The target is 3-dehydroquinate dehydratase from Chloroflexota.

Target sequence: MMRVLLINGPNLNKLGTRKPEVYGTTTLEQVILKVRNHASARGATLVDFQSNHEGAIIDWLQEMAGGADGIVINPGGLAHYSVALRDALEDTNLPVVEIHISDPATREDFRHRFVTATAAAATVTGKGWRGYLEAVDRLAEIVERSRKQ

Starting nanobody binder, numbered sequentially along the chain: QVQLQESGGGLVQAGGSLRLSCAASGGTVSNSAMAWFRQAPGKAREFAAGITGKFNVTDYEDSVKGRFTISRDNAKNTMYLQMNSLKPEDTAVYYCAAARPGINQVQKEPSGYAYWGKGTQVTVSS

The two are predicted to dock like this:
């Protein structure tokens, strides 16, 4: 059974109330429940973590990666500048799918650089909370393909 | 410094197939994303297909999806593009590109790639 780490970065604990015209009204708790159910139907277990602290995310990754098969991450704003998180993701040697609820390329210029995505195997953007479901599907395909080789 | 050399281009009739190869020398590209770009006469260089450095995740421009297959053999330090069901619109110079070491992500803009081959001509006759 595939084990997936689901990581949500800064400010995603406010999903559902923060900028609903950008992020919608579904809370992070609701999203995690939907993603867990979707993953379970695909034969995957989900372990989730959210933090506003870069270092806490990195520590959690280092602790949890050895028992996991892949990572789905919405890094929030860390996506645009965090070399430390980018390196931590690379060092896991796990496939990473990066997800953004909105499309950062259509927003402020300072969101147009994607640092953490350079370590990712795939990126899902601009599909709202349902992008998490697509990200789990993409990750599962990557893991299943590597097991056949 | 990494050098890329394309081969396998040529003249083919519509509906035919070609296989392009991109051999890397002067360094390994096994952890770097690689891509094929193409440039038709009078047009900008455009993304055709890409493959990640790790985990062999592929991406394709819509007009080639289902017809082109990108692959890589890290032991041979070589990337391939299998082109099937070729159309006259596929006529272009095809360029092999590789990202800087450590960049796993396939990027669709030429600026995402540090190393380029000289290109190989593919001509599809009607």
């Amino acid at each position: 059974m595939m084990r997936v780490l689901l990581i949500n970065g800064p400010n995603l604990n406010k999903l559902g109330t923060r900028k609903p015209e950008v992020y919608g009204t579904t809370t992070l708790e609701q999203v995690i429940l939907k993603v867990r159910n979707h993953a379970s139907a695909r034969g995957a277990t989900l372990v989730d973590f959210q933090s506003n602290h870069e270092g806490a995310i990195i520590d959690w990754l280092q602790e949890m990666a050895g028992g996991a098969d892949g990572i789905v991450i919405n890094p929030g704003g860390l996506a645009h500048y965090s070399v430390a998180l980018r390196d931590a993701l690379e060092d896991t040697n796990l496939p990473v799918v990066e997800i953004h609820i909105s499309d950062p390329a259509t927003r402020e210029d300072f969101r147009h650089r994607f640092v953490t995505a350079t370590a990712a195997a795939a990126t899902v953007t601009g599909k709202g909370w349902r992008g998490y479901l697509e990200a789990v599907d993409r990750l599962a395909e990557i893991v299943e393909r590597s097991r056949k080789q | 410094q990494v050098q890329l050399q394309e081969s396998g281009g040529g003249l083919v009739q519509a509906g035919g197939s070609l296989r392009l190869s991109c051999a890397a020398s002067g360094g390994t590209v096994s952890n770097s994303a690689m891509a094929w770009f193409r440039q038709a006469p009078g047009k900008a260089r455009e993304f055709a297909a890409g493959i990640t450095g790790k985990f062999n995740v592929t991406d394709y421009e819509d007009s080639v999806k289902g017809r082109f297959t990108i692959s890589r053999d890290n032991a041979k330090n070589t990337m391939y593009l299998q082109m099937n069901s070729l159309k006259p619109e596929d006529t272009a110079v095809y360029y092999c590109a590789a990202a800087r070491p450590g960049i796993n992500q396939v990027q669709k803009e030429p600026s995402g790639y540090a190393y380029w081959g000289k290109g190989t001509q593919v001509t599809v006759s009607s």

All structures here are modeled, and every effect on binding is a prediction rather than a measurement.

## Trial 1: N104T

The N104T variant is predicted to engage the target far less strongly than the starting design. In the binder's CDR3, N104 pairs backbone to backbone with target T118, packs against A119 and hydrogen-bonds to the backbone of A120. Threonine yields no reliable pose, perhaps because its short, branched side chain cannot reproduce asparagine's polar reach. N104 stays.

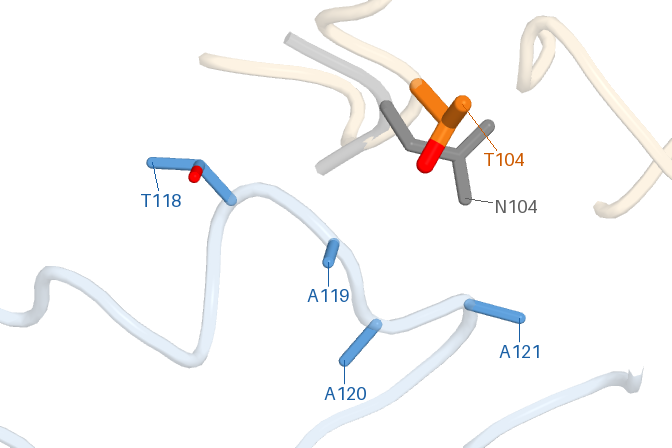
Binder change N104T beside target T118, A119 and A120, with the old side chain gray, the new one orange and target residues blue. Dashes in these pictures mark polar contacts in a single prediction; the description keeps to bonds found in a majority of the models.

## Trial 2: V57M

Predicted affinity after V57M is sharply reduced. Binder V57, in CDR2, rests against target A121 in a loop and I142 in a helix. With methionine, the complex cannot be placed with confidence. The longer side chain is still hydrophobic but may not fit this space, and valine is kept.

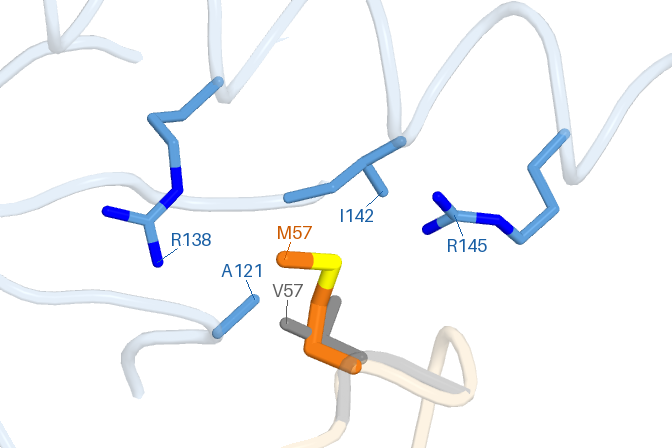
Binder change V57M with target A121, R138, I142 and R145.

## Trial 3: I103L

Relative to the working design, I103L weakens the predicted association. Either side chain at this CDR3 position packs against target T118. With leucine, however, binder Q105 loses its packing and backbone pairing with T118 and gains a hydrogen bond to target T123. The cost may lie in how the surrounding loop settles. Isoleucine remains.

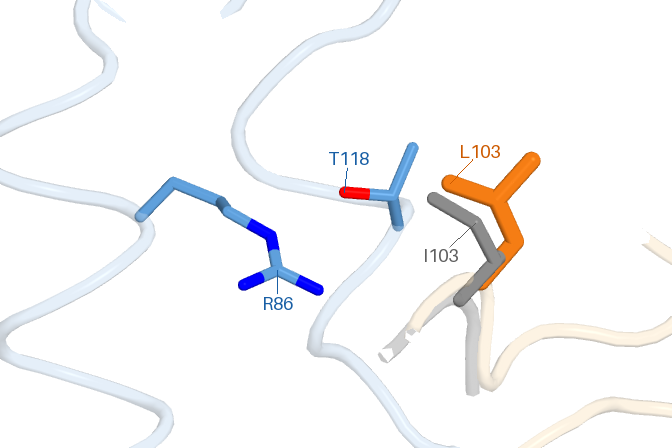
Binder change I103L with target R86 and T118.

## Trial 4: V57L

The V57L variant is expected to bind much less strongly than the working design, and it is set aside. No dependable pose replaces valine's packing against target A121 and I142. Leucine adds just one carbon yet fares as poorly as methionine, suggesting that this site requires valine's compact shape as well as its hydrophobicity.

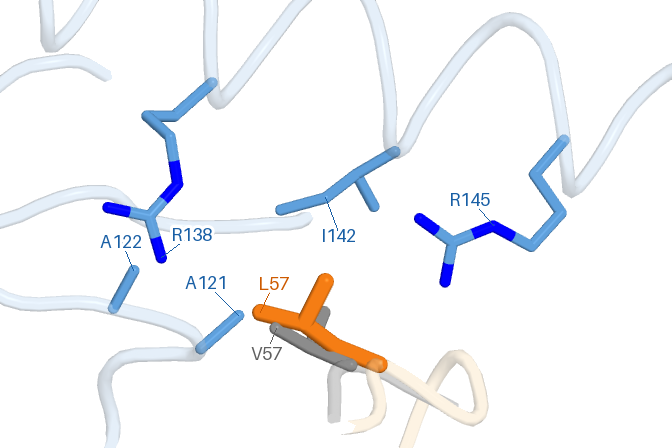
Binder change V57L with target A121, R138, I142 and R145.

## Trial 5: G102A

Computed affinity after G102A is essentially unchanged. Binder G102, in CDR3, hydrogen-bonds through its backbone to R86 in a target helix, and alanine does the same. The added methyl group appears to be tolerated without contributing a contact, so the working design keeps glycine.

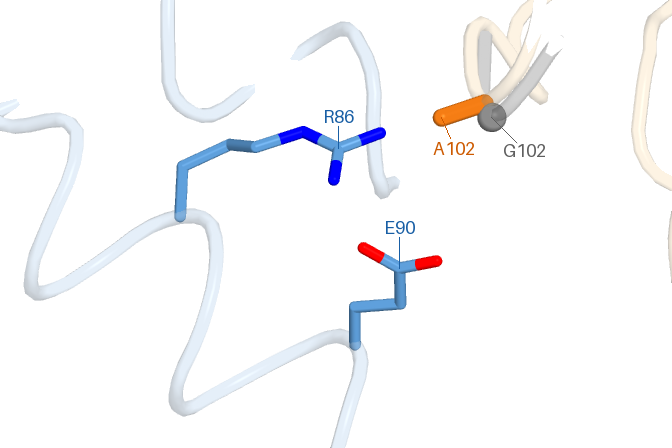
Binder change G102A with target R86 and E90.

## Trial 6: F55Y

Compared with the working design, F55Y weakens the modeled association and is not adopted. Binder F55, in CDR2, lies against a hydrophobic patch formed by target L94, P95 and I142. Tyrosine preserves that packing and adds a hydrogen bond to the backbone of target N93. However, binder K54 loses its own bond to N93, while binder V57 and N104 lose their packing on target A121 and A119, respectively. Accommodating the hydroxyl may cost more than its bond returns.

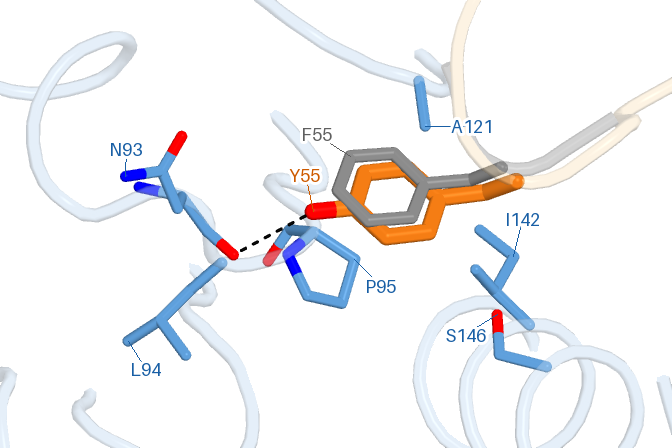
Binder change F55Y with target N93, L94, P95 and I142.

## Trial 7: K54H

The K54H variant engages the target less strongly than the working design in the prediction. Binder K54, in CDR2, hydrogen-bonds to N93 in a target loop, whereas histidine makes no persistent contact. The shorter, stiffer side chain probably cannot reach the same partner. Lysine is retained.

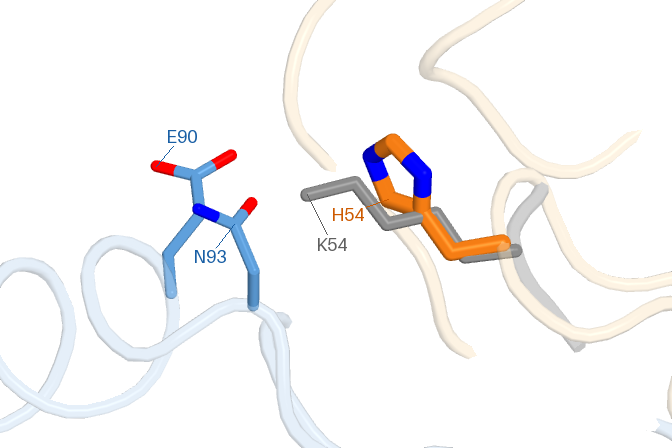
Binder change K54H with target E90 and N93.

## Trial 8: G102P

Predicted affinity after G102P is reduced, so glycine stays. The backbone bond to target R86 survives, but binder Q105 loses its backbone pairing with target T118. Since alanine is tolerated here, the likely problem is proline's ring, which restricts the backbone and may alter the path of CDR3.

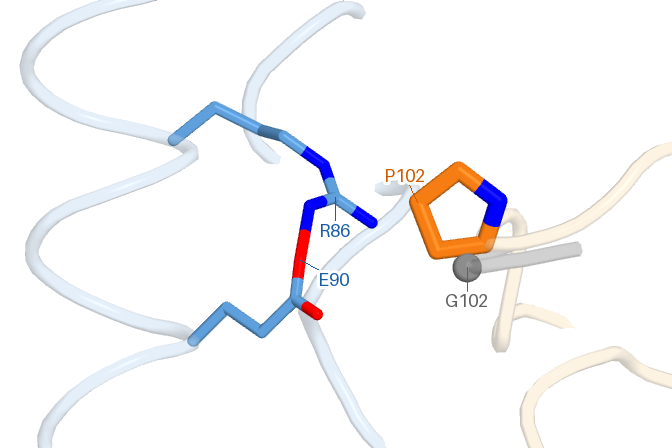
Binder change G102P with target R86 and E90.

## Trial 9: I103F

Relative to the working design, I103F leaves the predicted association about the same. Phenylalanine packs against target T118, as isoleucine does. Binder Q105 trades packing on target A117 for a hydrogen bond to its backbone and packing on A121 and A122. Meanwhile, binder V57 loses contact with target A121, and binder N104 with A119. These shifts may cancel, and I103 is kept. Size alone evidently does not explain the poorer result with leucine.

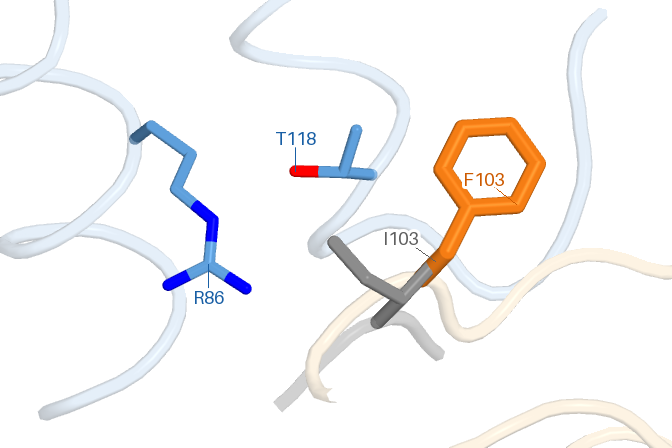
Binder change I103F with target R86 and T118.

## Trial 10: N56D

The N56D variant is predicted to engage the target more strongly than the working design, and the change is carried forward. Binder N56, in CDR2, only grazes the target's C-terminal Q149, and aspartate has no lasting contact. Binder Q105 gives up its packing on target A117 and T118 and its backbone pairing with T118. Instead, it bonds to the A117 backbone and packs on A121 and A122.

A similar shift brings no gain with I103F, so the contacts do not readily explain this result. The negative charge might suit the arginines and lysine near the target's C-terminus, but no salt bridge appears.

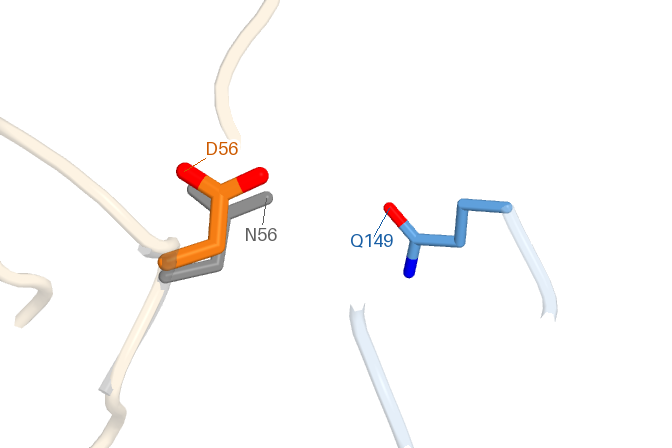
Binder change N56D with target Q149.

## Trial 11: T52V

Modeled affinity after T52V is greatly reduced from that of the working design, which now includes D56. Binder T52, in CDR2, packs against target A121, but valine gives no trustworthy pose. The two side chains are nearly the same shape, which points to a role for the hydroxyl, possibly in organizing the binder's own loop. Threonine stays.

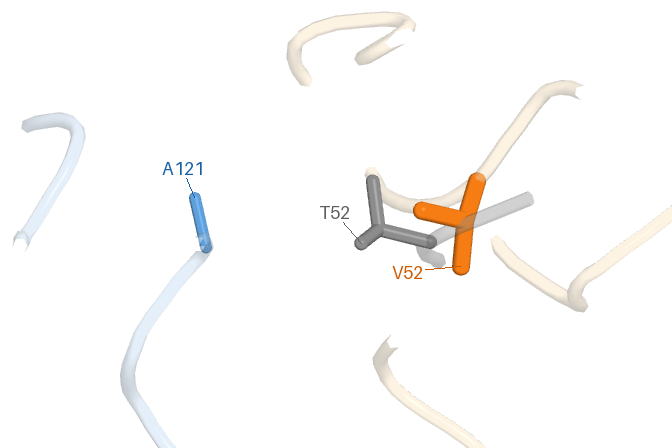
Binder change T52V with target A121.

## Trial 12: F55P

Against the working design, F55P severely weakens the predicted association and is discarded. The complex no longer has a well-defined arrangement. Proline removes the aromatic ring that covers target L94, P95 and I142, and it also constrains the CDR2 backbone. Either effect could be responsible.

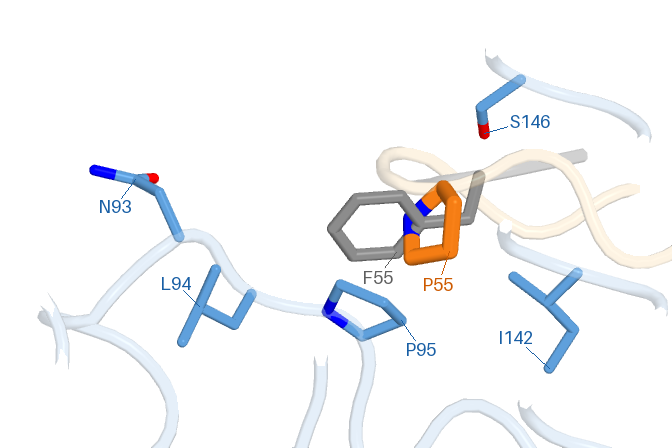
Binder change F55P with target L94, P95 and I142.

## Trial 13: N104Q

The N104Q variant is computed to bind less strongly than the working design. Glutamine keeps the backbone pairing with target T118 and the packing on A119, but loses the hydrogen bond to the A120 backbone. Its extra methylene probably puts the amide out of position for that bond. Asparagine is retained.

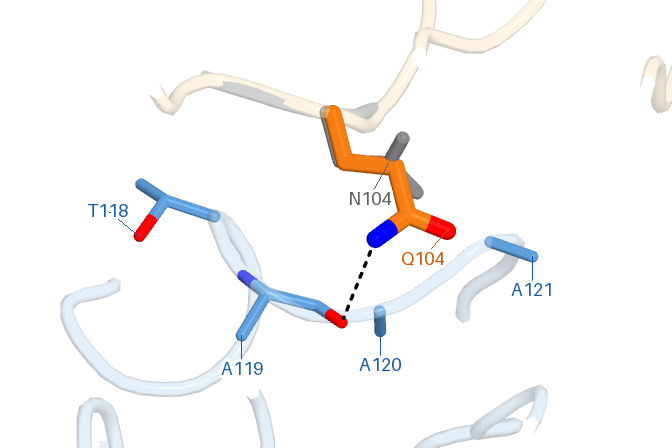
Binder change N104Q with target T118, A119 and A120.

## Trial 14: F55N

Expected affinity after F55N is much lower, and phenylalanine remains. Asparagine touches target A121 and I142 but no longer covers L94 and P95. Binder K54 also loses its bond to target N93, and binder Q105 loses its bond to the target A117 backbone and its packing on A121. Taken with the tyrosine and proline results, this suggests that the patch prefers a large, wholly nonpolar side chain.

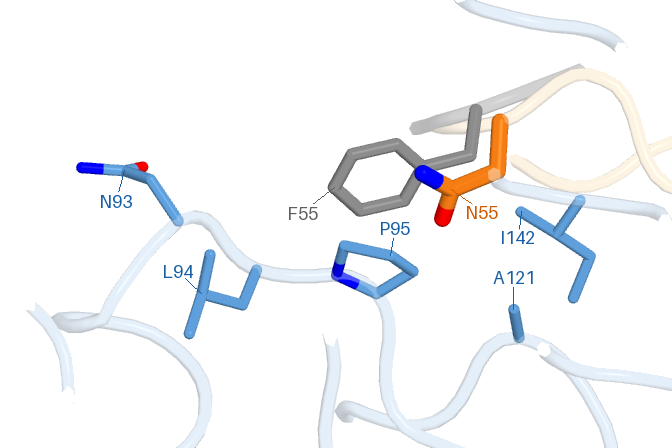
Binder change F55N with target L94, P95, A121 and I142.

## Trial 15: G102E

Relative to the working design, G102E weakens the computed association and is not kept. The backbone bond to target R86 persists, but the new carboxylate lies close to target E90, where repulsion is likely. Binder D56 gains a backbone hydrogen bond to target R145. Binder Q105 returns to packing on target A117 and pairing with the T118 backbone, giving up its A117 bond and its contacts with A121 and A122. The like charges plausibly outweigh any benefit from these adjustments.

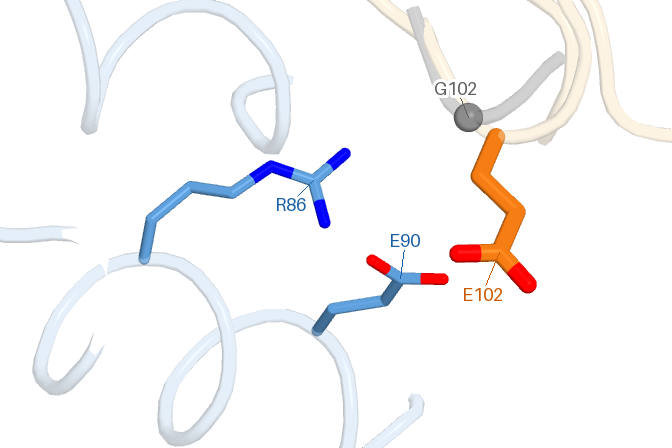
Binder change G102E with target R86 and E90.

## Trial 16: N104Y

The N104Y variant is predicted to engage the target less strongly than the working design. Tyrosine keeps the backbone pairing with target T118, packs against E90, T118 and A119, and hydrogen-bonds to E90. Like glutamine, however, it lacks the bond to the A120 backbone, and binder T52 also loses contact with target A121. Broader contact apparently does not compensate for asparagine's precise fit, so N104 stays.

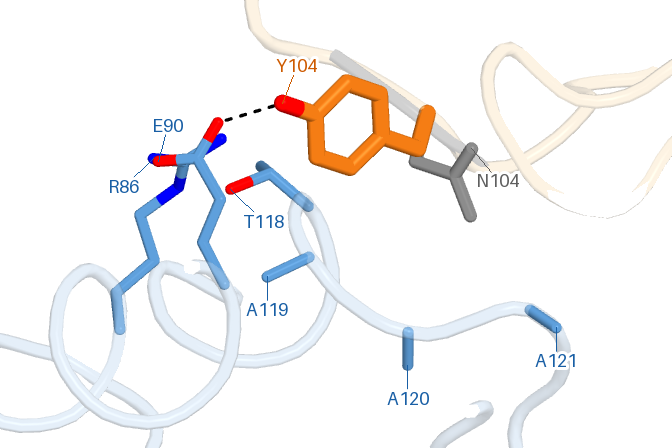
Binder change N104Y with target E90, T118, A119 and A120.

## Trial 17: Q105N

Predicted affinity after Q105N is improved, and the change joins the working design. Binder Q105, in CDR3, hydrogen-bonds to the backbone of target A117 and to the backbone and side chain of T123, while packing on A121 and A122. Asparagine gives these up and simply packs against A117 and T118. The contacts alone do not account for the gain. Glutamine shifts repeatedly across the trials, so a shorter, less flexible side chain may settle more easily.

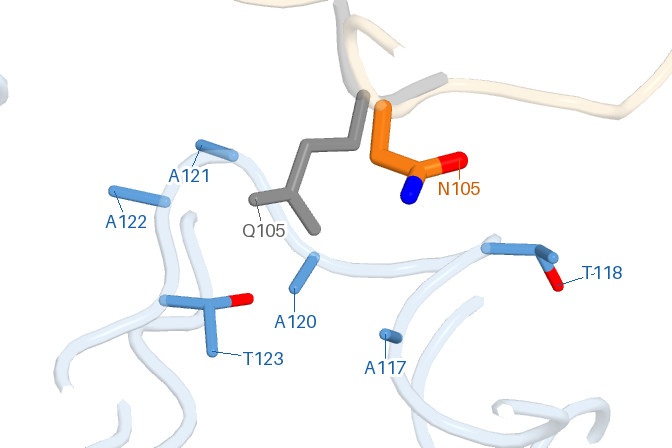
Binder change Q105N with target A117, T118, A121, A122 and T123.

## The final design

The best design overall carries N56D and Q105N. It is predicted to bind far more strongly than the starting nanobody, although confidence in its modeled interface is only moderate.

Final sequence: QVQLQESGGGLVQAGGSLRLSCAASGGTVSNSAMAWFRQAPGKAREFAAGITGKFDVTDYEDSVKGRFTISRDNAKNTMYLQMNSLKPEDTAVYYCAAARPGINNVQKEPSGYAYWGKGTQVTVSS

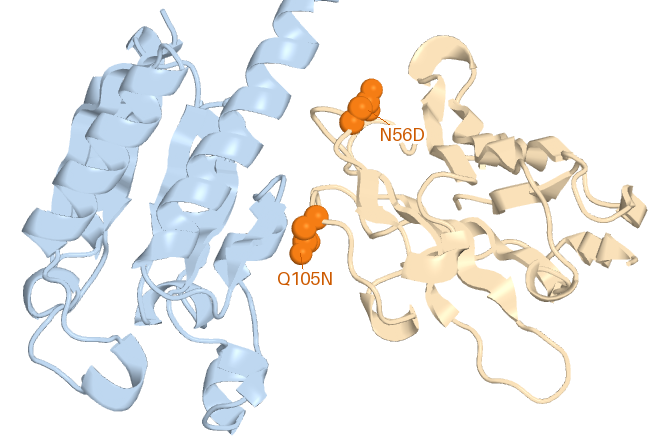
The final complex, with the target pale blue, the binder pale orange and the side chains changed by N56D and Q105N as orange spheres.

## What the target wants

The predictions favor a compact, closely fitted CDR2. Binder F55 supplies a nonpolar aromatic ring for target L94, P95 and I142. Binder V57 provides a small branched side chain against target A121 and I142, and binder T52 sits on A121 and seems to need its hydroxyl. Binder K54 offers a long hydrogen-bond donor to target N93. Aspartate is preferred to asparagine at binder position 56, despite lacking a stable contact.

In CDR3, the predictions favor asparagine at 104, which pairs with the target T118 backbone, packs on A119 and bonds to the A120 backbone. Asparagine also outperforms glutamine at 105, against target A117 and T118. Binder position 103 accepts isoleucine or phenylalanine on target T118, and position 102 accepts glycine or alanine, with its backbone bonded to target R86.

The predictions argue most strongly against longer side chains at binder position 57, valine at 52, proline or asparagine at 55, and threonine at 104. They also disfavor histidine at 54, tyrosine at 55, leucine at 103, larger residues at 104, and proline or a negative charge at 102, near target E90. On this surface, additional contacts appear to be worth less than preserving the fit of both loops.